# Side-chain swaps in a minibinder against B9 domain-containing protein 2

The starting design is a helical minibinder of 82 residues that rests against strands, loops and short helical segments of its target, B9 domain-containing protein 2. All structures and changes in binding described here come from computation, not from measurement.

Target sequence: MAEVHVIGQILDAEEFSDTSLFCKWLMKVGGGWKVVEGEISGQTQTDTSSLSKTYFCHPIDVHLSTKTIQNWPKIHLEVWHLDNYDRQEIRGYGTTFIPSTPGSHLVKCLIWKPQGSTKDEIMQKFLGGGIQLKSLSTLDNPLDLMKLHTVSMGIVNLRLNIILRHFDKFGITC

Starting design: DLLLRRLRFMLEQLAQVKQFELNGEAVEKLMQSAREIIRDAERGASAEEIRRKLDELFERSQKLQEEYFQIAAAINLVREAL

Predicted starting complex, target first:
């Protein structure tokens, strides 16, 4: 069994127009992968500072095992705004693959929000089943998906340290 | 300058997808198209010319967008700079 250790942080958010942001995250693992140890989901604290960046500094520490190099893990992100009345409003969605090479990586995850009538369908799928890119891809029709407007909301930065073990079976040198 | 930065980010997203997609040749063709757009932007091509090639890239990538929506999001990020 090959093993992947993902050790790092959800660092910060930049280029958002709002403050008082927090981030929800979910690591999606596919067939052939198992979670050996660690939390695969969570929520950051809210940074209420008025700085140009929002700082989360939220730890990620996950140990995975796998029989395959397919279905590589992803992290799905939601960025939320917390107003002065403790009401939460979604600011956007993002997804990124876990880096596949050993070492320290700065990962920039684009956060976006859908526009128009398709927006309501996407929001329902995200709320009902968590963050799922495949749910977005199952919107009615590929032509309708091509017409999907998204608006860029900002970037979430992650620092992820990747340790690979026993991947030589797949011809990968670690 | 914003346009070039976003175009390079788009290329990085395609390169990331290539690491995981079984049909890496299909992704490489999209990356080649992205590199052409970057070269055109560096030469000062018009926004209209860049948009046309970007729309073609969006259309050619729609099958991959079903699994890797970050492709669509990255292309839209570039569109916002035009």
């Amino acid at each position: 069994m090959a093993e992947v250790h993902v050790i790092g942080q959800i660092l910060d958010a930049e280029e958002f127009s709002d403050t008082s942001l927090f981030c929800k995250w979910l690591m999606k693992v596919g067939g052939g992968w198992k979670v050996v140890e660690g939390e695969i989901s969570g929520q950051t604290q809210t940074d209420t500072s008025s700085l140009s960046k929002t700082y989360f500094c939220h730890p990620i520490d996950v140990h995975l095992s796998t029989k395959t190099i397919q279905n590589w893990p992803k992290i799905h992100l939601e960025v939320w705004h917390l107003d002065n009345y403790d009401r939460q409003e979604i600011r956007g969605y993002g997804t990124t693959f876990i880096p596949s090479t050993p070492g320290s990586h700065l990962v920039k995850c684009l956060i976006w929000k859908p526009q128009g009538s398709t927006k309501d369908e996407i929001m329902q799928k995200f709320l009902g089943g968590g963050i799922q890119l495949k749910s977005l891809s199952t919107l009615d029709n590929p032509l309708d998906l091509m017409k999907l407007h998204t608006v860029s909301m900002g970037i979430v930065n992650l620092r992820l340290n990747i340790i690979l073990r026993h991947f030589d079976k797949f011809g990968i040198t670690c | 300058d914003l346009l070039l930065r976003r175009l390079r980010f788009m290329l990085e997203q395609l390169a990331q997808v290539k690491q995981f997609e079984l049909n890496g040749e299909a992704v490489e063709k999209l990356m080649q198209s992205a590199r052409e757009i970057i070269r055109d932007a560096e030469r000062g091509a018009s926004a209209e010319e860049i948009r046309r090639k970007l729309d073609e890239l969006f259309e050619r990538s729609q099958k991959l967008q079903e699994e890797y929506f970050q492709i669509a999001a990255a292309i839209n990020l570039v569109r916002e700079a035009l």

On the binder's first helix, Phe9 lies against target Lys108 and Leu110, and Gln16 against target Phe97. Binder Gln19 hydrogen-bonds to target Ser100, while Phe20 meets target Trp72, Phe97 and Ser100. On the third helix, Phe58, Glu59 and Gln62 gather around target Met146.

On the fourth helix, Glu66 contacts target Ser137, Tyr68 rests on target Phe97, and Phe69 nestles among target Trp112, Leu133, Leu136, Leu148 and Thr150. Binder Ala73 and Leu77 touch target Trp112 and Leu110, respectively, and binder Asn76 and Glu80 hydrogen-bond to target Thr150 and Ser152. Each round applies its swaps to the baseline, the best binder so far.

## Round 1: glutamate 80 to aspartate

The prediction is that changing glutamate 80 to aspartate greatly weakens binding. Binder Glu80 hydrogen-bonds to both the backbone and the side chain of Ser152, on a target strand, whereas the variant cannot be placed reliably on the target. Aspartate keeps the charge but is one carbon shorter, which suggests that reach matters here. The starting design remains the baseline.

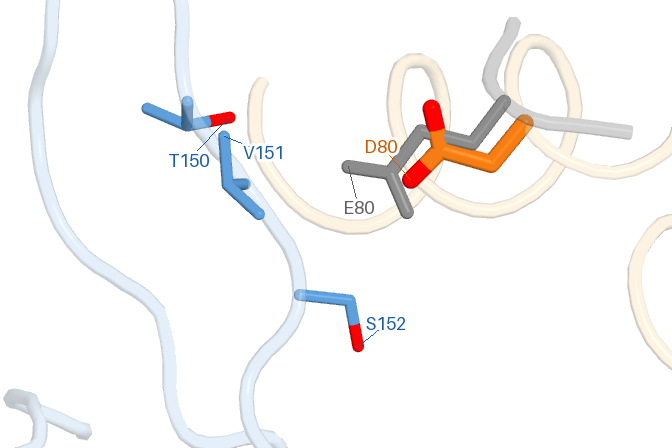
Glutamate 80 to aspartate, with the old side chain in gray, the new one in orange, and target Thr150, Val151 and Ser152 in blue. Only one of the repeated predictions is pictured each time, with dashes for its possible hydrogen bonds; only those that persist from model to model count as bonds in the text.

## Round 2: leucine 77 to glutamine

Changing leucine 77 to glutamine amounts to a large predicted setback. Binder Leu77 makes a hydrophobic contact with target Leu110, and with glutamine the binder's position becomes uncertain. A polar amide is probably a poor cover for this nonpolar patch of strand. The swap is dropped.

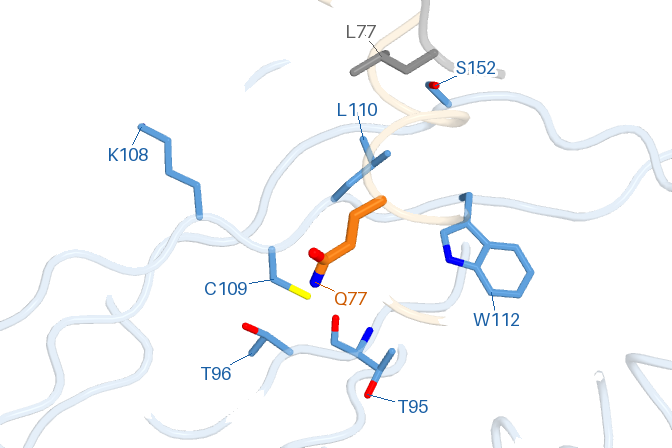
Leucine 77 to glutamine, overlaid on the baseline pose near target Leu110, Trp112 and Ser152.

## Round 3: glutamate 66 to arginine and glutamate 80 to proline

Relative to the baseline, changing glutamate 66 to arginine and glutamate 80 to proline is predicted to strongly disfavor complex formation. The glutamates engage target Ser137 and Ser152, respectively, and no dependable pose emerges without them. Arginine reverses a charge, while proline gives up side-chain hydrogen bonding and tends to disrupt helices. Either could be responsible, and neither is kept.

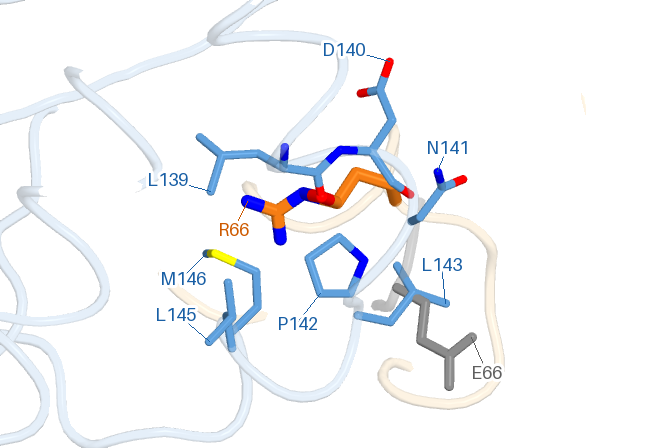
Glutamate 66 to arginine, with target residues including Leu139, Asp140, Leu145 and Met146.

## Round 4: glutamate 80 to isoleucine

If glutamate 80 is changed to isoleucine, the binder is expected to bind far less strongly. The variant has no well-defined placement. Isoleucine offers nonpolar bulk but cannot reproduce glutamate's hydrogen bonds to target Ser152, so bulk alone appears insufficient. Glu80 stays.

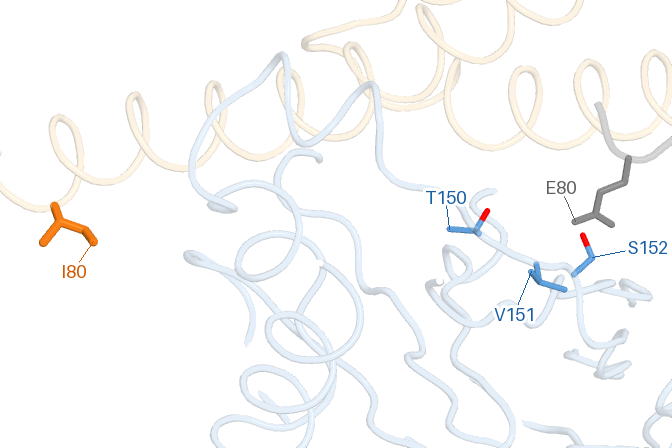
Glutamate 80 to isoleucine, overlaid on the baseline pose beside target Thr150, Val151 and Ser152.

## Round 5: asparagine 76 to serine

The expectation is that changing asparagine 76 to serine sharply weakens binding. Binder Asn76 hydrogen-bonds to Thr150, on the target strand that also carries Ser152, and the variant's arrangement on the target is unresolved. Serine is polar too, but may be too short to span the gap. The baseline is unchanged.

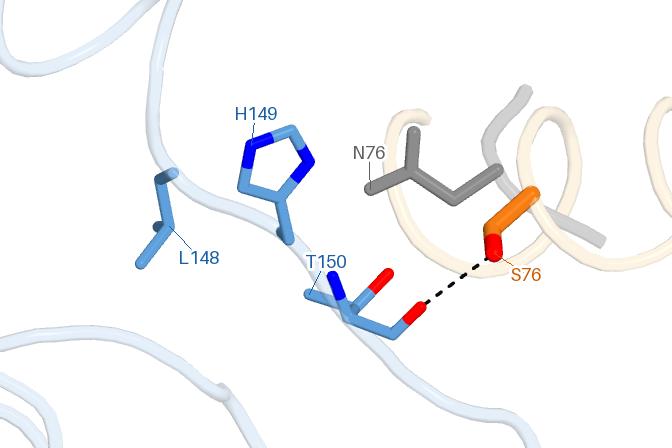
Asparagine 76 to serine, with target Leu148, His149 and Thr150.

## Round 6: glutamate 80 to asparagine

For glutamate 80 to asparagine, the computed result is a major setback. Again there is no trustworthy pose. Asparagine can form hydrogen bonds, but it lacks the length and charge that plausibly let glutamate grip target Ser152. The swap is discarded.

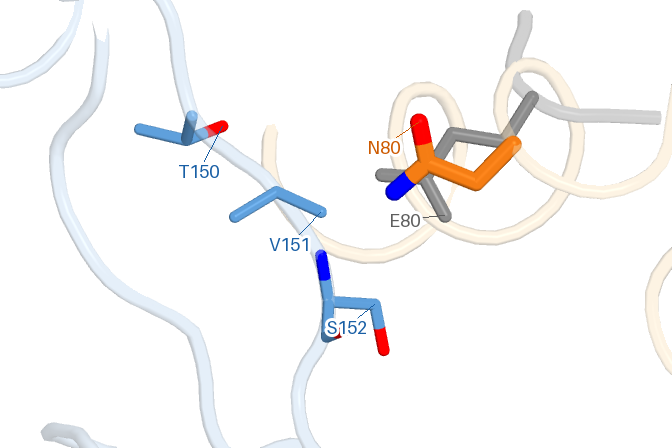
Glutamate 80 to asparagine, with target Thr150, Val151 and Ser152.

## Round 7: tyrosine 68 to glutamine

Against the baseline, changing tyrosine 68 to glutamine is modelled as making complex formation much less favorable. Binder Tyr68 lies against target Phe97, and the variant cannot be positioned with confidence. Losing a contact between aromatic rings is a possible cause, although the tyrosine might also support the binder's own fold. Tyr68 is retained.

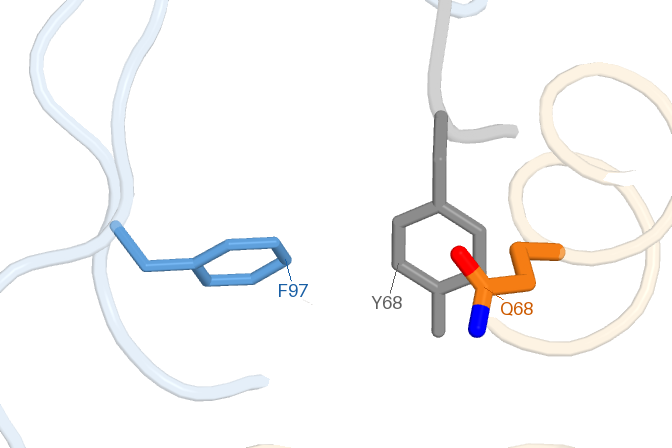
Tyrosine 68 to glutamine, overlaid on the baseline pose next to target Phe97.

## Round 8: leucine 77 to tyrosine

If leucine 77 is changed to tyrosine, the binder is predicted to bind far more strongly. Tyr77 keeps the contact with target Leu110, extends to Ser152 and Ile155, and hydrogen-bonds to Glu15 in a target loop. The ring probably supplies the hydrophobic surface that glutamine lacks, while carrying a hydroxyl out to a polar partner.

Elsewhere, binder Arg6 and Glu67 gain salt bridges to target Glu15 and Lys74, respectively, and binder Gln62 hydrogen-bonds to the backbone of target Met146. Binder Phe58, Tyr68 and Phe69 ease away from target Met146, Phe97 and Thr150, in that order. This variant becomes the baseline.

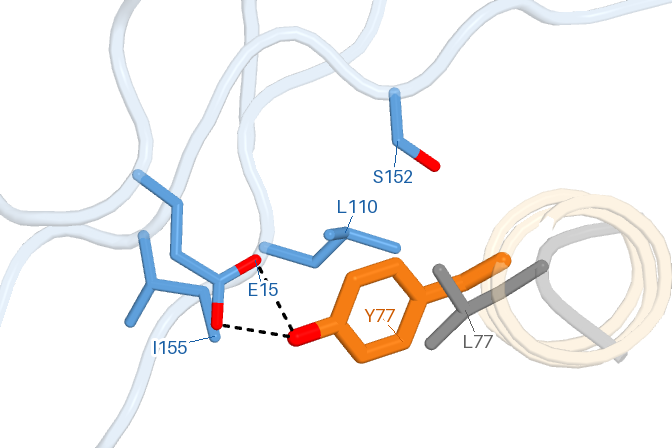
Leucine 77 to tyrosine, with target Glu15, Leu110, Ser152 and Ile155.

## Round 9: glutamine 19 to glutamate and phenylalanine 58 to asparagine

The prediction is that changing glutamine 19 to glutamate and phenylalanine 58 to asparagine strengthens binding. In the baseline, binder Gln19 only grazes Ser100 in a target loop, whereas Glu19 hydrogen-bonds to it, perhaps because a carboxylate is the stronger acceptor. Binder Phe58 merely brushes target Met146 and Leu148, and Asn58 makes no lasting contact. Binder Gln16 also settles against target Thr96. Neither swap can be credited alone, and both enter the new baseline.

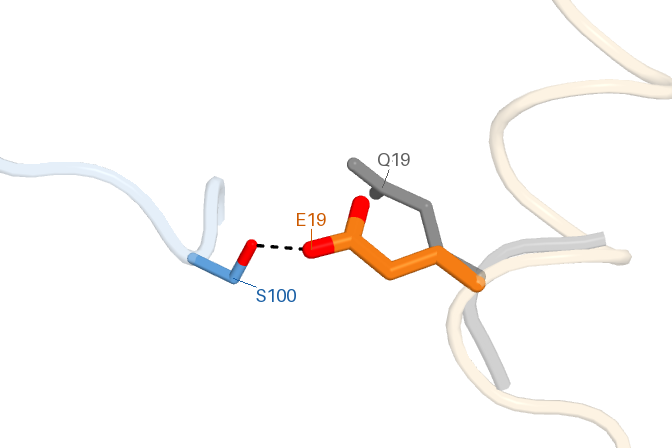
Glutamine 19 to glutamate, with target Ser100.

## Round 10: glutamate 67 to leucine

Changing glutamate 67 to leucine comes out as a large predicted setback. Leucine still touches target Phe97 but cannot form glutamate's salt bridge with target Lys74, which is likely the main cost. Binder Gln13 gains a hydrogen bond to the backbone of target Lys108, while binder Gln16, Phe69 and Tyr77 lose their respective packing against target Thr96, Leu136 and Ser152. Glu67 stays.

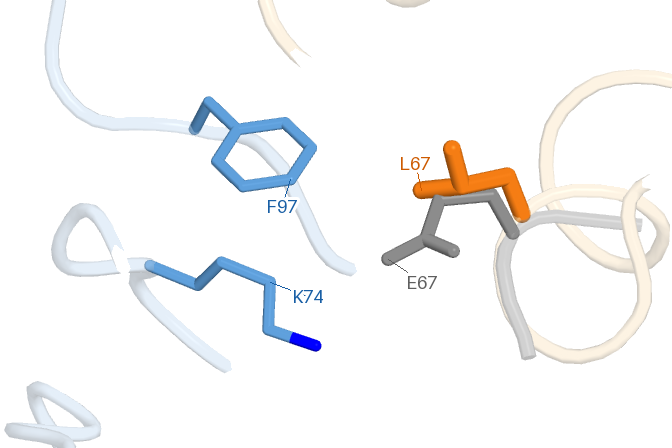
Glutamate 67 to leucine, with target Lys74 and Phe97.

## Round 11: asparagine 76 to phenylalanine

Compared with the baseline, changing asparagine 76 to phenylalanine is computed to strongly disfavor complex formation. No reliable bound arrangement appears. The ring cannot replace the hydrogen bond to target Thr150 and may crowd the strand. Together with the serine result, this suggests that both size and polarity matter. The swap is not kept.

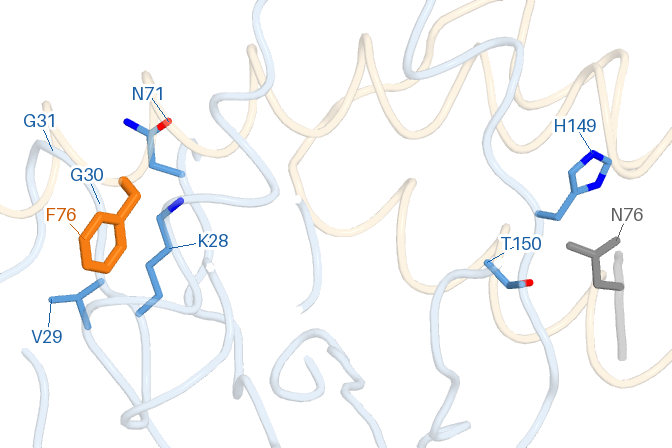
Asparagine 76 to phenylalanine, overlaid on the baseline pose near target Lys28, Asn71, His149 and Thr150.

## Round 12: alanine 74 to glutamate

With alanine 74 changed to glutamate, the binder is expected to hold the target far less tightly. Binder Ala74 lies just within reach of target Leu110, and the variant's pose is too uncertain to show what changes. A larger, charged group may be hard to accommodate beside that leucine. The baseline stands.

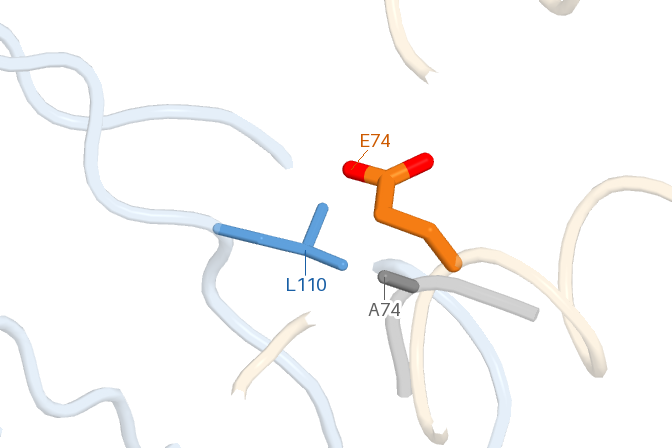
Alanine 74 to glutamate, overlaid on the baseline pose beside target Leu110.

## Round 13: alanine 73 to lysine

The expectation is that changing alanine 73 to lysine greatly weakens binding. Lysine preserves the contact with target Trp112 and adds a hydrogen bond to the backbone of target Leu148, but the binder shifts. Its Phe69 picks up target Thr95, its Arg6 loses the salt bridge to target Glu15, and its Gln16 lets go of target Thr96. A small side chain here probably allows the rest of the interface to seat, and Ala73 remains.

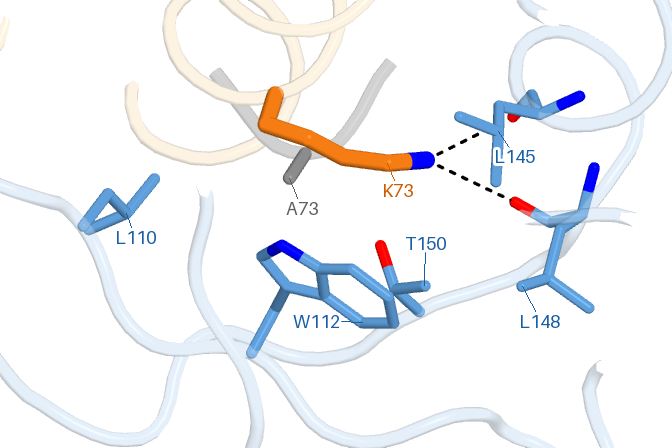
Alanine 73 to lysine, with target residues including Leu110, Trp112 and Leu148.

## Round 14: glutamine 16 to leucine and glutamate 80 to asparagine

For glutamine 16 to leucine with glutamate 80 to asparagine, the modelled result is a severe setback. Binder Gln16 hydrogen-bonds to target Thr96 and the backbone of Phe97, whereas Leu16 finds no stable partner. Binder Asn80 only skims target Val151 and Ser152. Binder Tyr68 regains target Phe97, but Glu67 parts from target Lys74 and Phe97, and Phe69 from target Leu148. Because Asn80 alone fares badly in round 6, the effect of Leu16 is unclear. Both swaps are dropped.

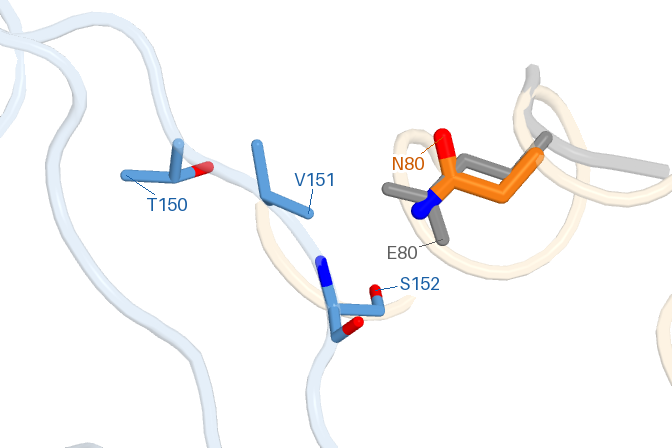
Glutamate 80 to asparagine, beside target Thr150, Val151 and Ser152.

## Round 15: glutamate 19 to asparagine and glutamate 80 to alanine

Relative to the baseline, changing glutamate 19 to asparagine and glutamate 80 to alanine is predicted to disfavor complex formation. The shorter side chains lose the hydrogen bonds to target Ser100 and Ser152, and binder Gln16 no longer packs against target Thr96. Binder Gln70 gains hydrogen bonds to target Trp112 and the backbones of Thr95 and Leu110, which may cushion the loss. The swaps' effects cannot be separated, and neither is carried forward.

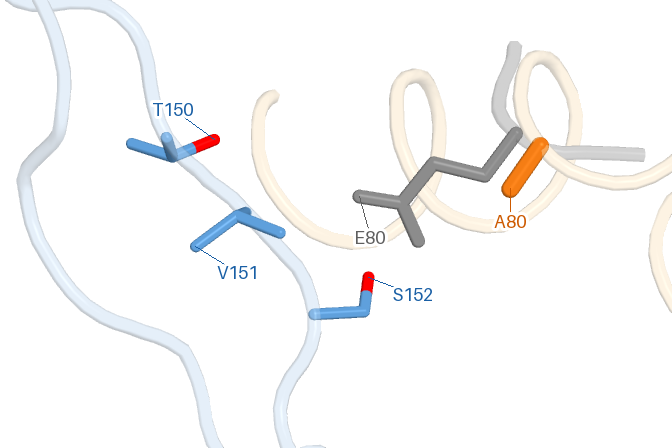
Glutamate 80 to alanine, with target Thr150, Val151 and Ser152.

## The final design and what the predictions favor

The best design is the baseline from round 9, which combines leucine 77 to tyrosine, glutamine 19 to glutamate and phenylalanine 58 to asparagine. It is predicted to bind far better than the starting design, and its interface is modelled with confidence.

Final design: DLLLRRLRFMLEQLAQVKEFELNGEAVEKLMQSAREIIRDAERGASAEEIRRKLDELNERSQKLQEEYFQIAAAINYVREAL

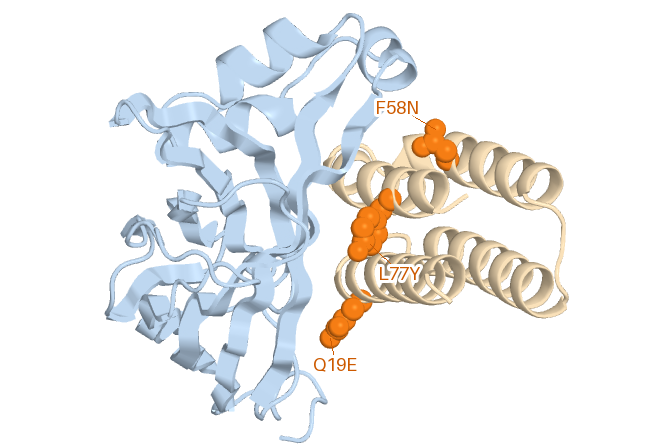
The whole final complex, with the target in pale blue, the binder in pale orange, and the changed side chains Glu19, Asn58 and Tyr77 as orange spheres.

The predictions favor a fourth helix with a nonpolar center flanked by polar side chains of suitable length. At the center, a small Ala73 sits on target Trp112, and Tyr77 covers target Leu110 and Ile155 while reaching Glu15. On the flanks, Glu67 pairs with target Lys74, Asn76 with target Thr150, and Glu80 with target Ser152. Binder Phe9, Phe20 and Phe69 add hydrophobic contacts, though no round tests them. On the first helix, Gln16 and Glu19 hydrogen-bond to target Thr96 and Ser100, but are tested only in paired swaps.

The predictions argue against shortening the side chains at binder positions 76 and 80, making positions 67, 76 or 80 nonpolar, and putting long, charged residues at 73 or 74. In the starting design, they also disfavor glutamine in place of the ring at 68 or the hydrophobic side chain at 77.